Researcher: The target is twitching motility protein PilT from a Candidatus Woesearchaeota archaeon.

Target sequence: MKEIILDTNFLLIPGQFNIDIFEEIDRIIPEKHKLYALDKTLDELKKILNNEEQKKKNKHAAELAIQLIDSKDIPIIKTSSNLDVDSILVKKSQNKDTIIATQDIILKKRIKNKVITLRQKKKLILA

Starting minibinder sequence: HLSKKQLEDALLALYFQVKKSDEDLNDDLEEIGQEDLQDQYATLIYDLDDAWLAVENFSAAEIEALINKYGAQFTKLEGEAKAKVAAANQ

Predicted complex (target, then binder):
Amino acid sequence: MKEIILDTNFLLIPGQFNIDIFEEIDRIIPEKHKLYALDKTLDELKKILNNEEQKKKNKHAAELAIQLIDSKDIPIIKTSSNLDVDSILVKKSQNKDTIIATQDIILKKRIKNKVITLRQKKKLILA
Amino acid sequence: HLSKKQLEDALLALYFQVKKSDEDLNDDLEEIGQEDLQDQYATLIYDLDDAWLAVENFSAAEIEALINKYGAQFTKLEGEAKAKVAAANQ
């Protein structure tokens, strides 16, 4: 079973680009899989929602992302490490059955396995 | 003469420059109906993302050529985008 971990910038995609990331994930990952988000990822989404300097579109995207985590029953992985979010994701990506979904170019470079990412603001790919 | 590492860093810096320019201008371009320019930003960002992910497969000379190519595309694109926004505000 594949374990797919969604990061903050990836969860913003539905609100930013009007894309059903869940339908797209099912298309590109035909194997049995389960979606997860880190507790720190949820904290980051809440910070975006509450940031007065943030564009309204991004606040709306963060609000939608939080709603989708709840409505899709996405389990939250609790982290007790003092590592930053990206380092936690890199460590988890070392498991062959774990797939990281991210837009972050710095994070993608640190991950040796294929990741789920948005291409051309239109579709998800496994790259 | 720049090292391969310095050229890799410069390629990544160009990516973030283009991303910042897109973030600064995209709402204005949308408001004035410049979808083609928005698409050019999206394509340039994708091309730089793809080049960066493959960067260790390139020689220093190839990285420098990519920087020059995408840098020229960015300069033209940003110049046109800023001109369209400025004209619409007059």

Modeller: All the structures and binding effects discussed here are computed, not measured.

Researcher: What does Y15I, in the binder's first helix, do?

Modeller: This mutant is predicted to bind much more weakly than the starting design. The binder's Y15 rests against the target's I105, and with isoleucine there the binder has no reliable placement. A shorter, branched side chain probably cannot cover I105 as the aromatic ring does. Y15 stays.

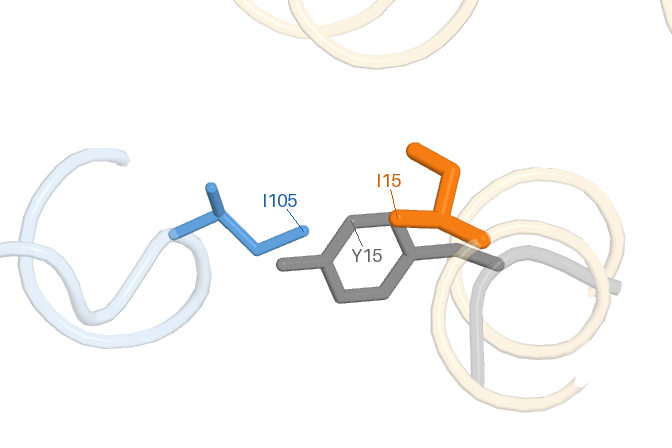
Y15I beside target I105, with the old side chain in gray, the new one in orange and the target residue in blue. Here and below, any dashes link polar atoms that lie close in one sampled model; the discussion ignores those that don't recur across predictions.

Researcher: And N26Y, further along that helix?

Modeller: Predicted binding is about the same. The binder's N26 only grazes target K121, whereas tyrosine lies against that lysine. The added contact brings no clear benefit, so the swap is not kept.

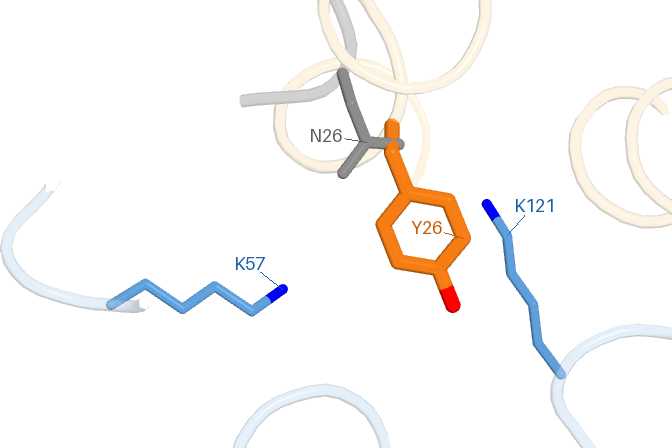
N26Y with target residues K57 and K121.

Researcher: How does V55D, in the second helix, fare?

Modeller: It is predicted to impair binding, so valine stays. The binder's V55 makes only glancing contact with target K109, and the mutant's position on the target is uncertain, so the contacts don't explain the loss. Aspartate's poor fit within helices may contribute.

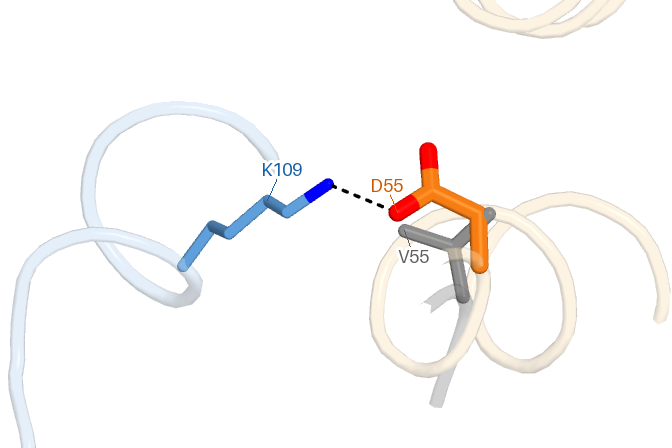
V55D with target residue K109.

Researcher: What about W52Y, in the same helix?

Modeller: That mutant is predicted to bind more tightly, and it becomes the best design so far. Tryptophan and tyrosine both sit against target I105 and K109, so the gain comes without a new partner. Perhaps the smaller ring fits better between the isoleucine and the hydrocarbon stem of the lysine.

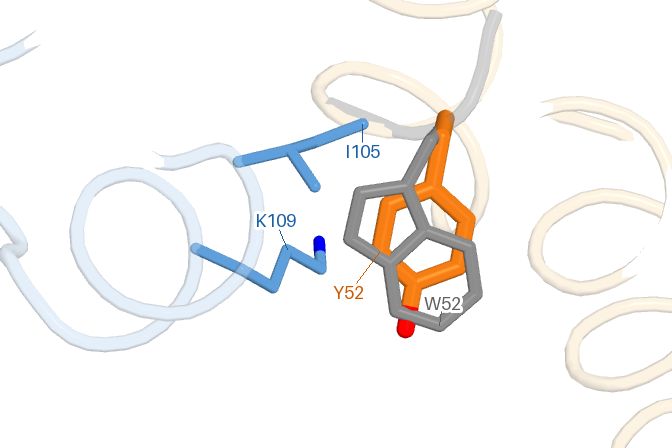
W52Y with target residues I105 and K109.

Researcher: With Y52 carried forward, what does E23D in the first helix do?

Modeller: It leaves predicted binding essentially unchanged. In the best design so far, the binder's E23 just brushes target K55, while D23 makes a backbone hydrogen bond to it. The swap preserves the charge, and that bond appears to count for little. E23 is retained.

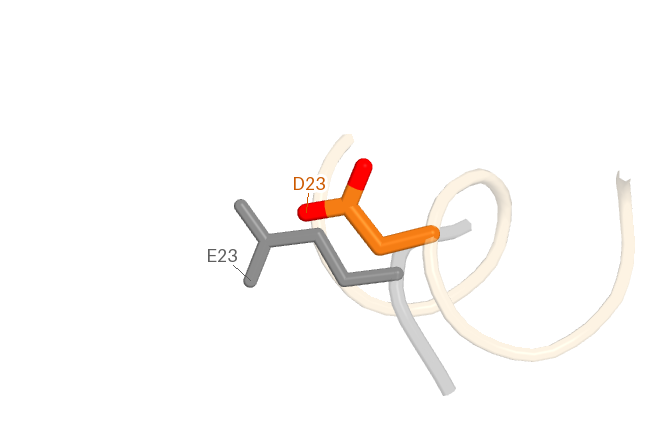
E23D, with no target residue close enough to be drawn.

Researcher: What happens with D50R, in the second helix?

Modeller: Predicted binding is far weaker. The binder's D50 forms a salt bridge with target R119, and the mutant has no convincing bound arrangement. Reversing the charge likely replaces an attraction with repulsion between arginines, while also adding bulk. D50 stays.

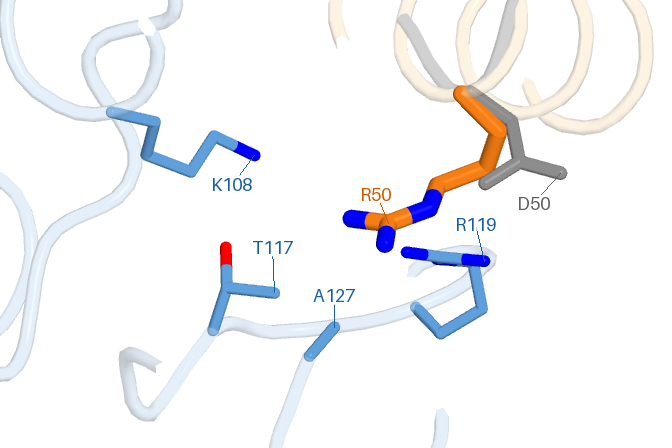
D50R laid onto the earlier design's pose, with target residues K108, T117, R119 and A127.

Researcher: And its neighbour, D49R?

Modeller: This swap is expected to hurt badly. The binder's D49 lies against target I105 and makes a salt bridge with K108. With arginine, the complex cannot be modelled with confidence. A long, positive side chain could repel K108, crowd the site or both, and the swap is dropped.

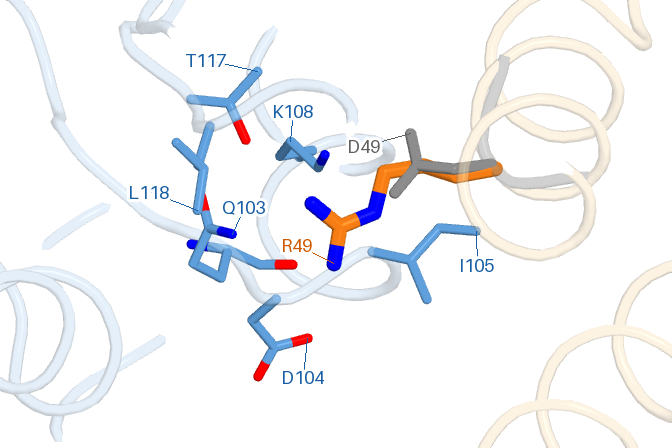
D49R laid onto the earlier design's pose, with target residues including Q103, I105 and K108.

Researcher: What does D49A do at that position?

Modeller: It too is predicted to diminish binding sharply, and no dependable placement emerges. Alanine adds neither bulk nor positive charge, but it cannot pair with target K108. That suggests that losing the acidic group is damaging in itself, so the design keeps D49.

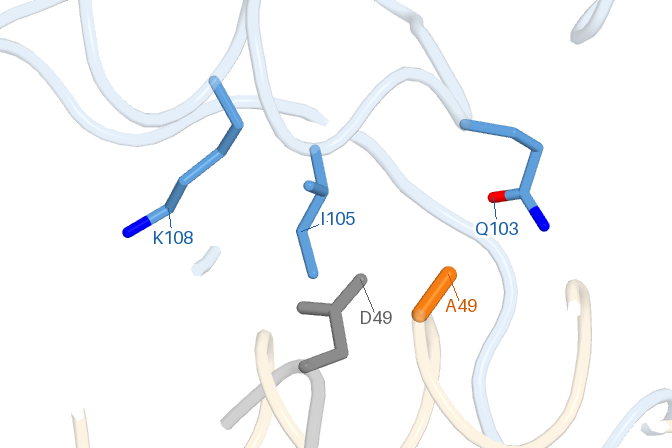
D49A with target residues Q103, I105 and K108.

Researcher: How about E56P, toward the end of the second helix?

Modeller: The mutant is predicted to bind more weakly. The binder's E56 forms a salt bridge with target K109, which proline scarcely reaches. The backbone hydrogen bond from binder L53 to K109 also disappears. Besides removing the charge, proline may distort the helix locally, since its ring restricts the backbone and leaves no amide hydrogen to donate. E56 stays.

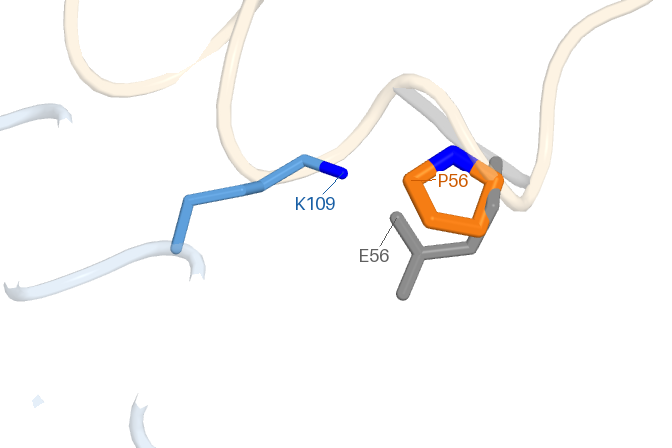
E56P with target residue K109.

Researcher: What comes of D49E?

Modeller: It is predicted to improve binding, and E49 joins Y52 in the best design so far. Glutamate keeps the contact with target I105 and the salt bridge with K108, and now also packs against K108. Its extra methylene group plausibly lets it lie along the lysine while presenting the same negative charge.

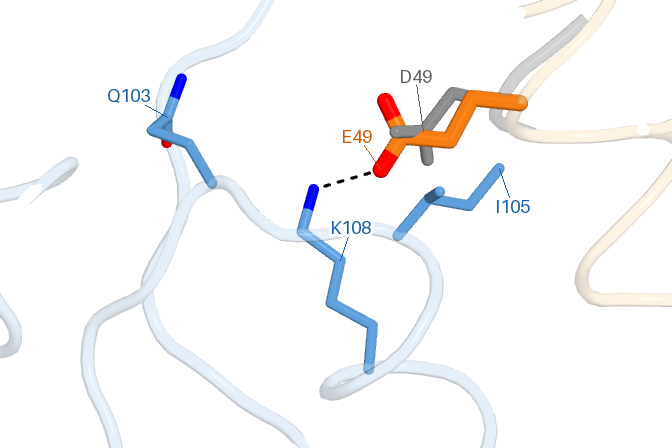
D49E with target residues Q103, I105 and K108.

Researcher: Starting from that design, what does E49I do?

Modeller: Predicted binding is much weaker, so E49 stays. Where glutamate touches target I105 and pairs with K108, isoleucine leaves the binder without a well-defined position. A hydrophobic side chain might seem a good neighbour for I105, but it apparently cannot make up for the lost charge.

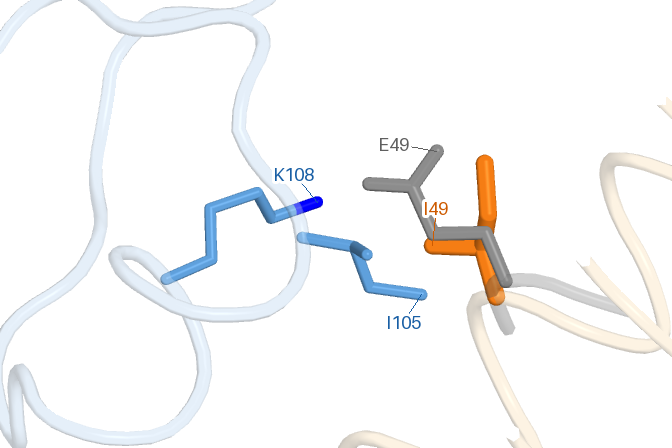
E49I with target residues I105 and K108.

Researcher: And E49S?

Modeller: This swap is predicted to impair binding severely and is set aside. Serine only skims target I105 and K108, and the salt bridge is gone. Elsewhere, binder F16 loses its contact with I105 while binder L53 gains one, hinting that the interface shifts. A small, neutral polar group seems no substitute for a carboxylate.

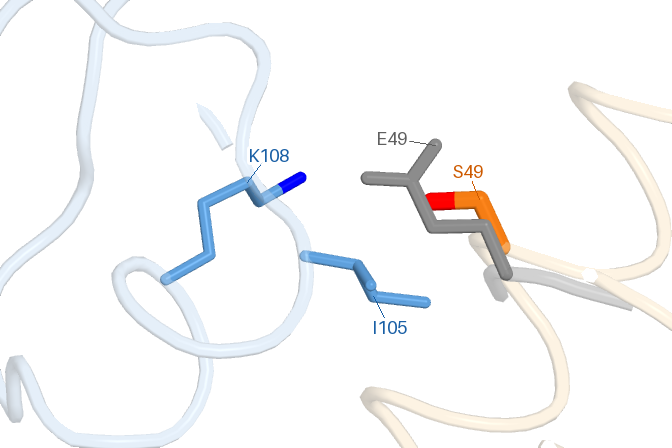
E49S with target residues I105 and K108.

Researcher: What about E49L?

Modeller: The mutant is predicted to bind far more weakly, with no trustworthy bound structure, so E49 remains. Leucine suits helices and is close to glutamate in size, but cannot form the salt bridge to target K108. Taken with arginine, alanine, isoleucine and serine, it points to negative charge as the main requirement here.

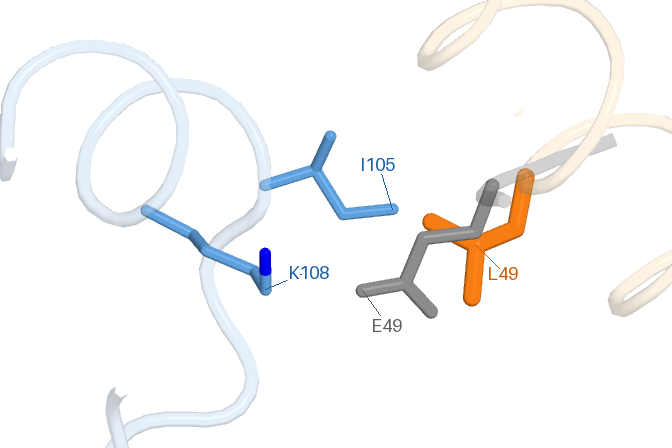
E49L with target residues I105 and K108.

Researcher: How does E23D behave now that the binder carries both E49 and Y52?

Modeller: Again, predicted binding hardly moves. In this design, glutamate and aspartate alike make only marginal contact with target K55. The length of this peripheral side chain seems unimportant, and E23 is left in place.

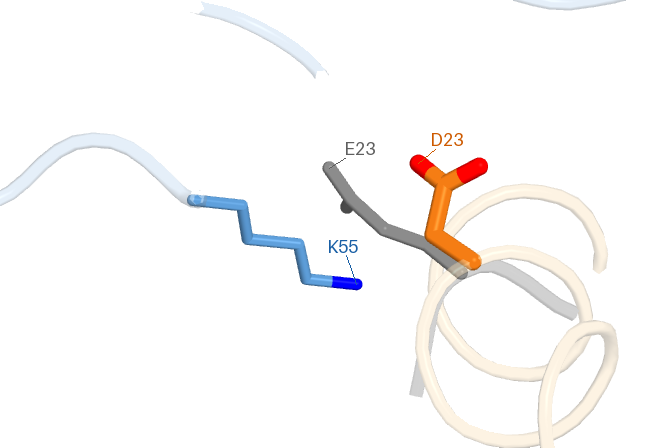
E23D with target residue K55.

Researcher: What does N26D, in the first helix, do?

Modeller: It is expected to make little difference to binding. The light touch of binder N26 on target K121 becomes a salt bridge with aspartate. One possible reason this gains nothing is that an exposed charge pair barely repays the cost of displacing water. The swap is not carried forward.

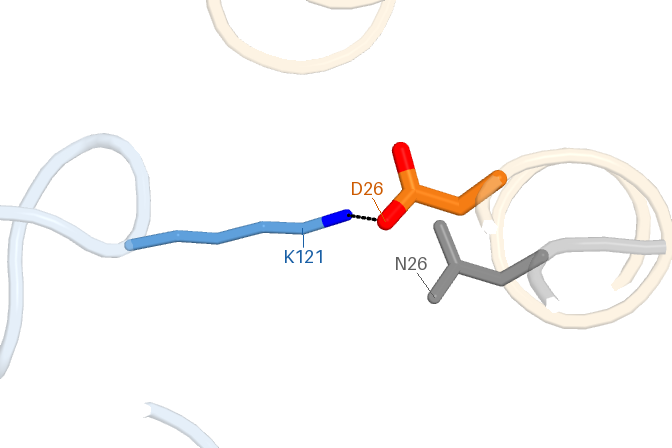
N26D with target residue K121.

Researcher: And N26Q?

Modeller: Predicted binding stays about level, and N26 is kept. Glutamine, like asparagine, hardly meets target K121. With aromatic, acidic and amide side chains all faring alike, binder position 26 looks tolerant.

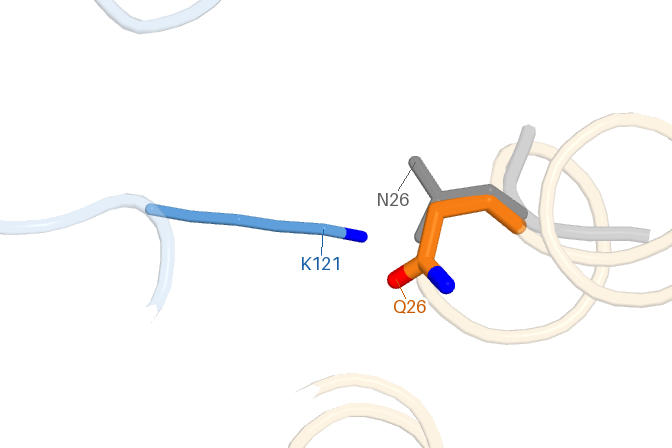
N26Q with target residue K121.

Researcher: What happens with L12Y, earlier in the first helix?

Modeller: It is predicted to diminish binding greatly. The binder's L12 nestles against target I105 and I106, and the tyrosine mutant cannot be placed with any certainty. Leucine seems well matched to this hydrophobic patch, where a larger, rigid ring with a polar tip may not fit. L12 stays.

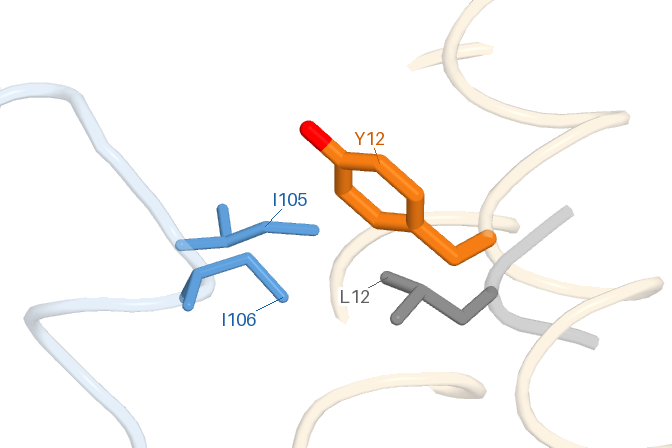
L12Y with target residues I105 and I106.

Researcher: How does Y46D, in the second helix, fare?

Modeller: Predicted binding is stronger, making this the best design so far. The binder's Y46 leans on target R119. Aspartate keeps that contact, adds a salt bridge to R119, and hydrogen bonds with the backbone and side chain of target Q120. A compact acid probably suits this positive, polar spot better than an aromatic ring does.

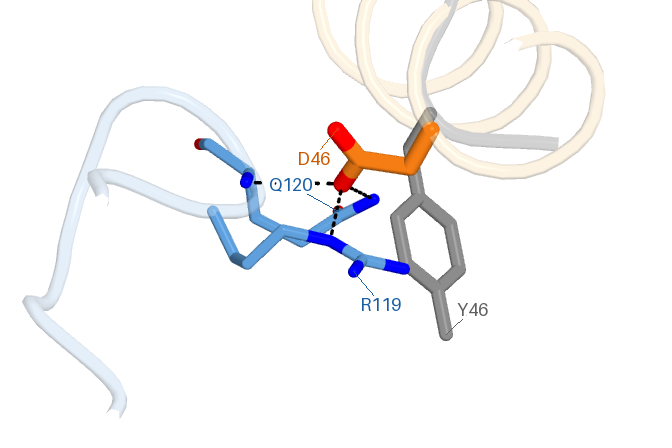
Y46D with target residues R119 and Q120.

Researcher: Which design is best overall?

Modeller: The one combining W52Y, D49E and Y46D, which is predicted to bind far more tightly than the starting design and has a confidently modelled interface.

Final sequence: HLSKKQLEDALLALYFQVKKSDEDLNDDLEEIGQEDLQDQYATLIDDLEDAYLAVENFSAAEIEALINKYGAQFTKLEGEAKAKVAAANQ

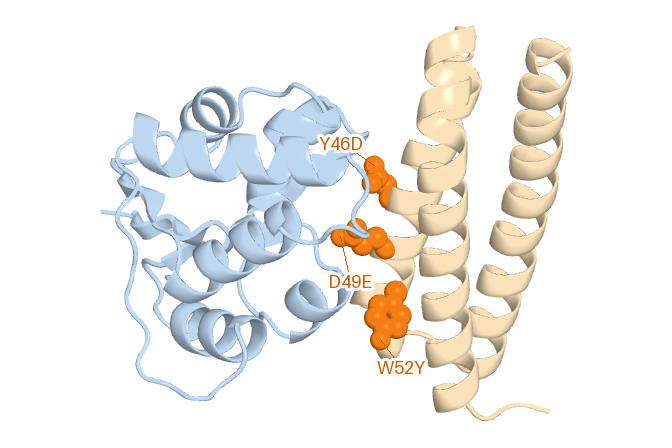
The whole final complex, with the target in pale blue, the binder in pale orange and the side chains changed by Y46D, D49E and W52Y as orange spheres.

Researcher: So what does this target want from a binder?

Modeller: The predictions favor close hydrophobic packing around target I105 and I106, flanked by acidic side chains that meet the target's lysines and arginine. On the binder's first helix, L12, Y15 and F16 cover the hydrophobic patch. Leucine is preferred to tyrosine at 12, and tyrosine to isoleucine at 15, while F16 is untested. From the second helix, Y52 covers target I105 and K109 and is preferred to tryptophan, with binder L53 alongside on K108 and K109.

The second helix also carries the main acids. The predictions favor aspartate at 46 for target R119 and Q120, glutamate at 49 for K108, aspartate at 50 for R119, and glutamate at 56 for K109. The evidence is fullest at 49, where every non-acidic replacement tried is expected to hurt greatly. The final model also pairs binder D22, D27 and D39 with target K121, K57 and K122 respectively, though no swap tests their worth.

The predictions argue against arginine at binder positions 49 or 50, a neutral residue at 49, a bulky ring at 12, aspartate at 55 and proline at 56. The swaps at 23 and 26 leave predicted binding much the same even when they add a hydrogen bond or salt bridge, so a new contact at the margin is not enough reason to keep a swap.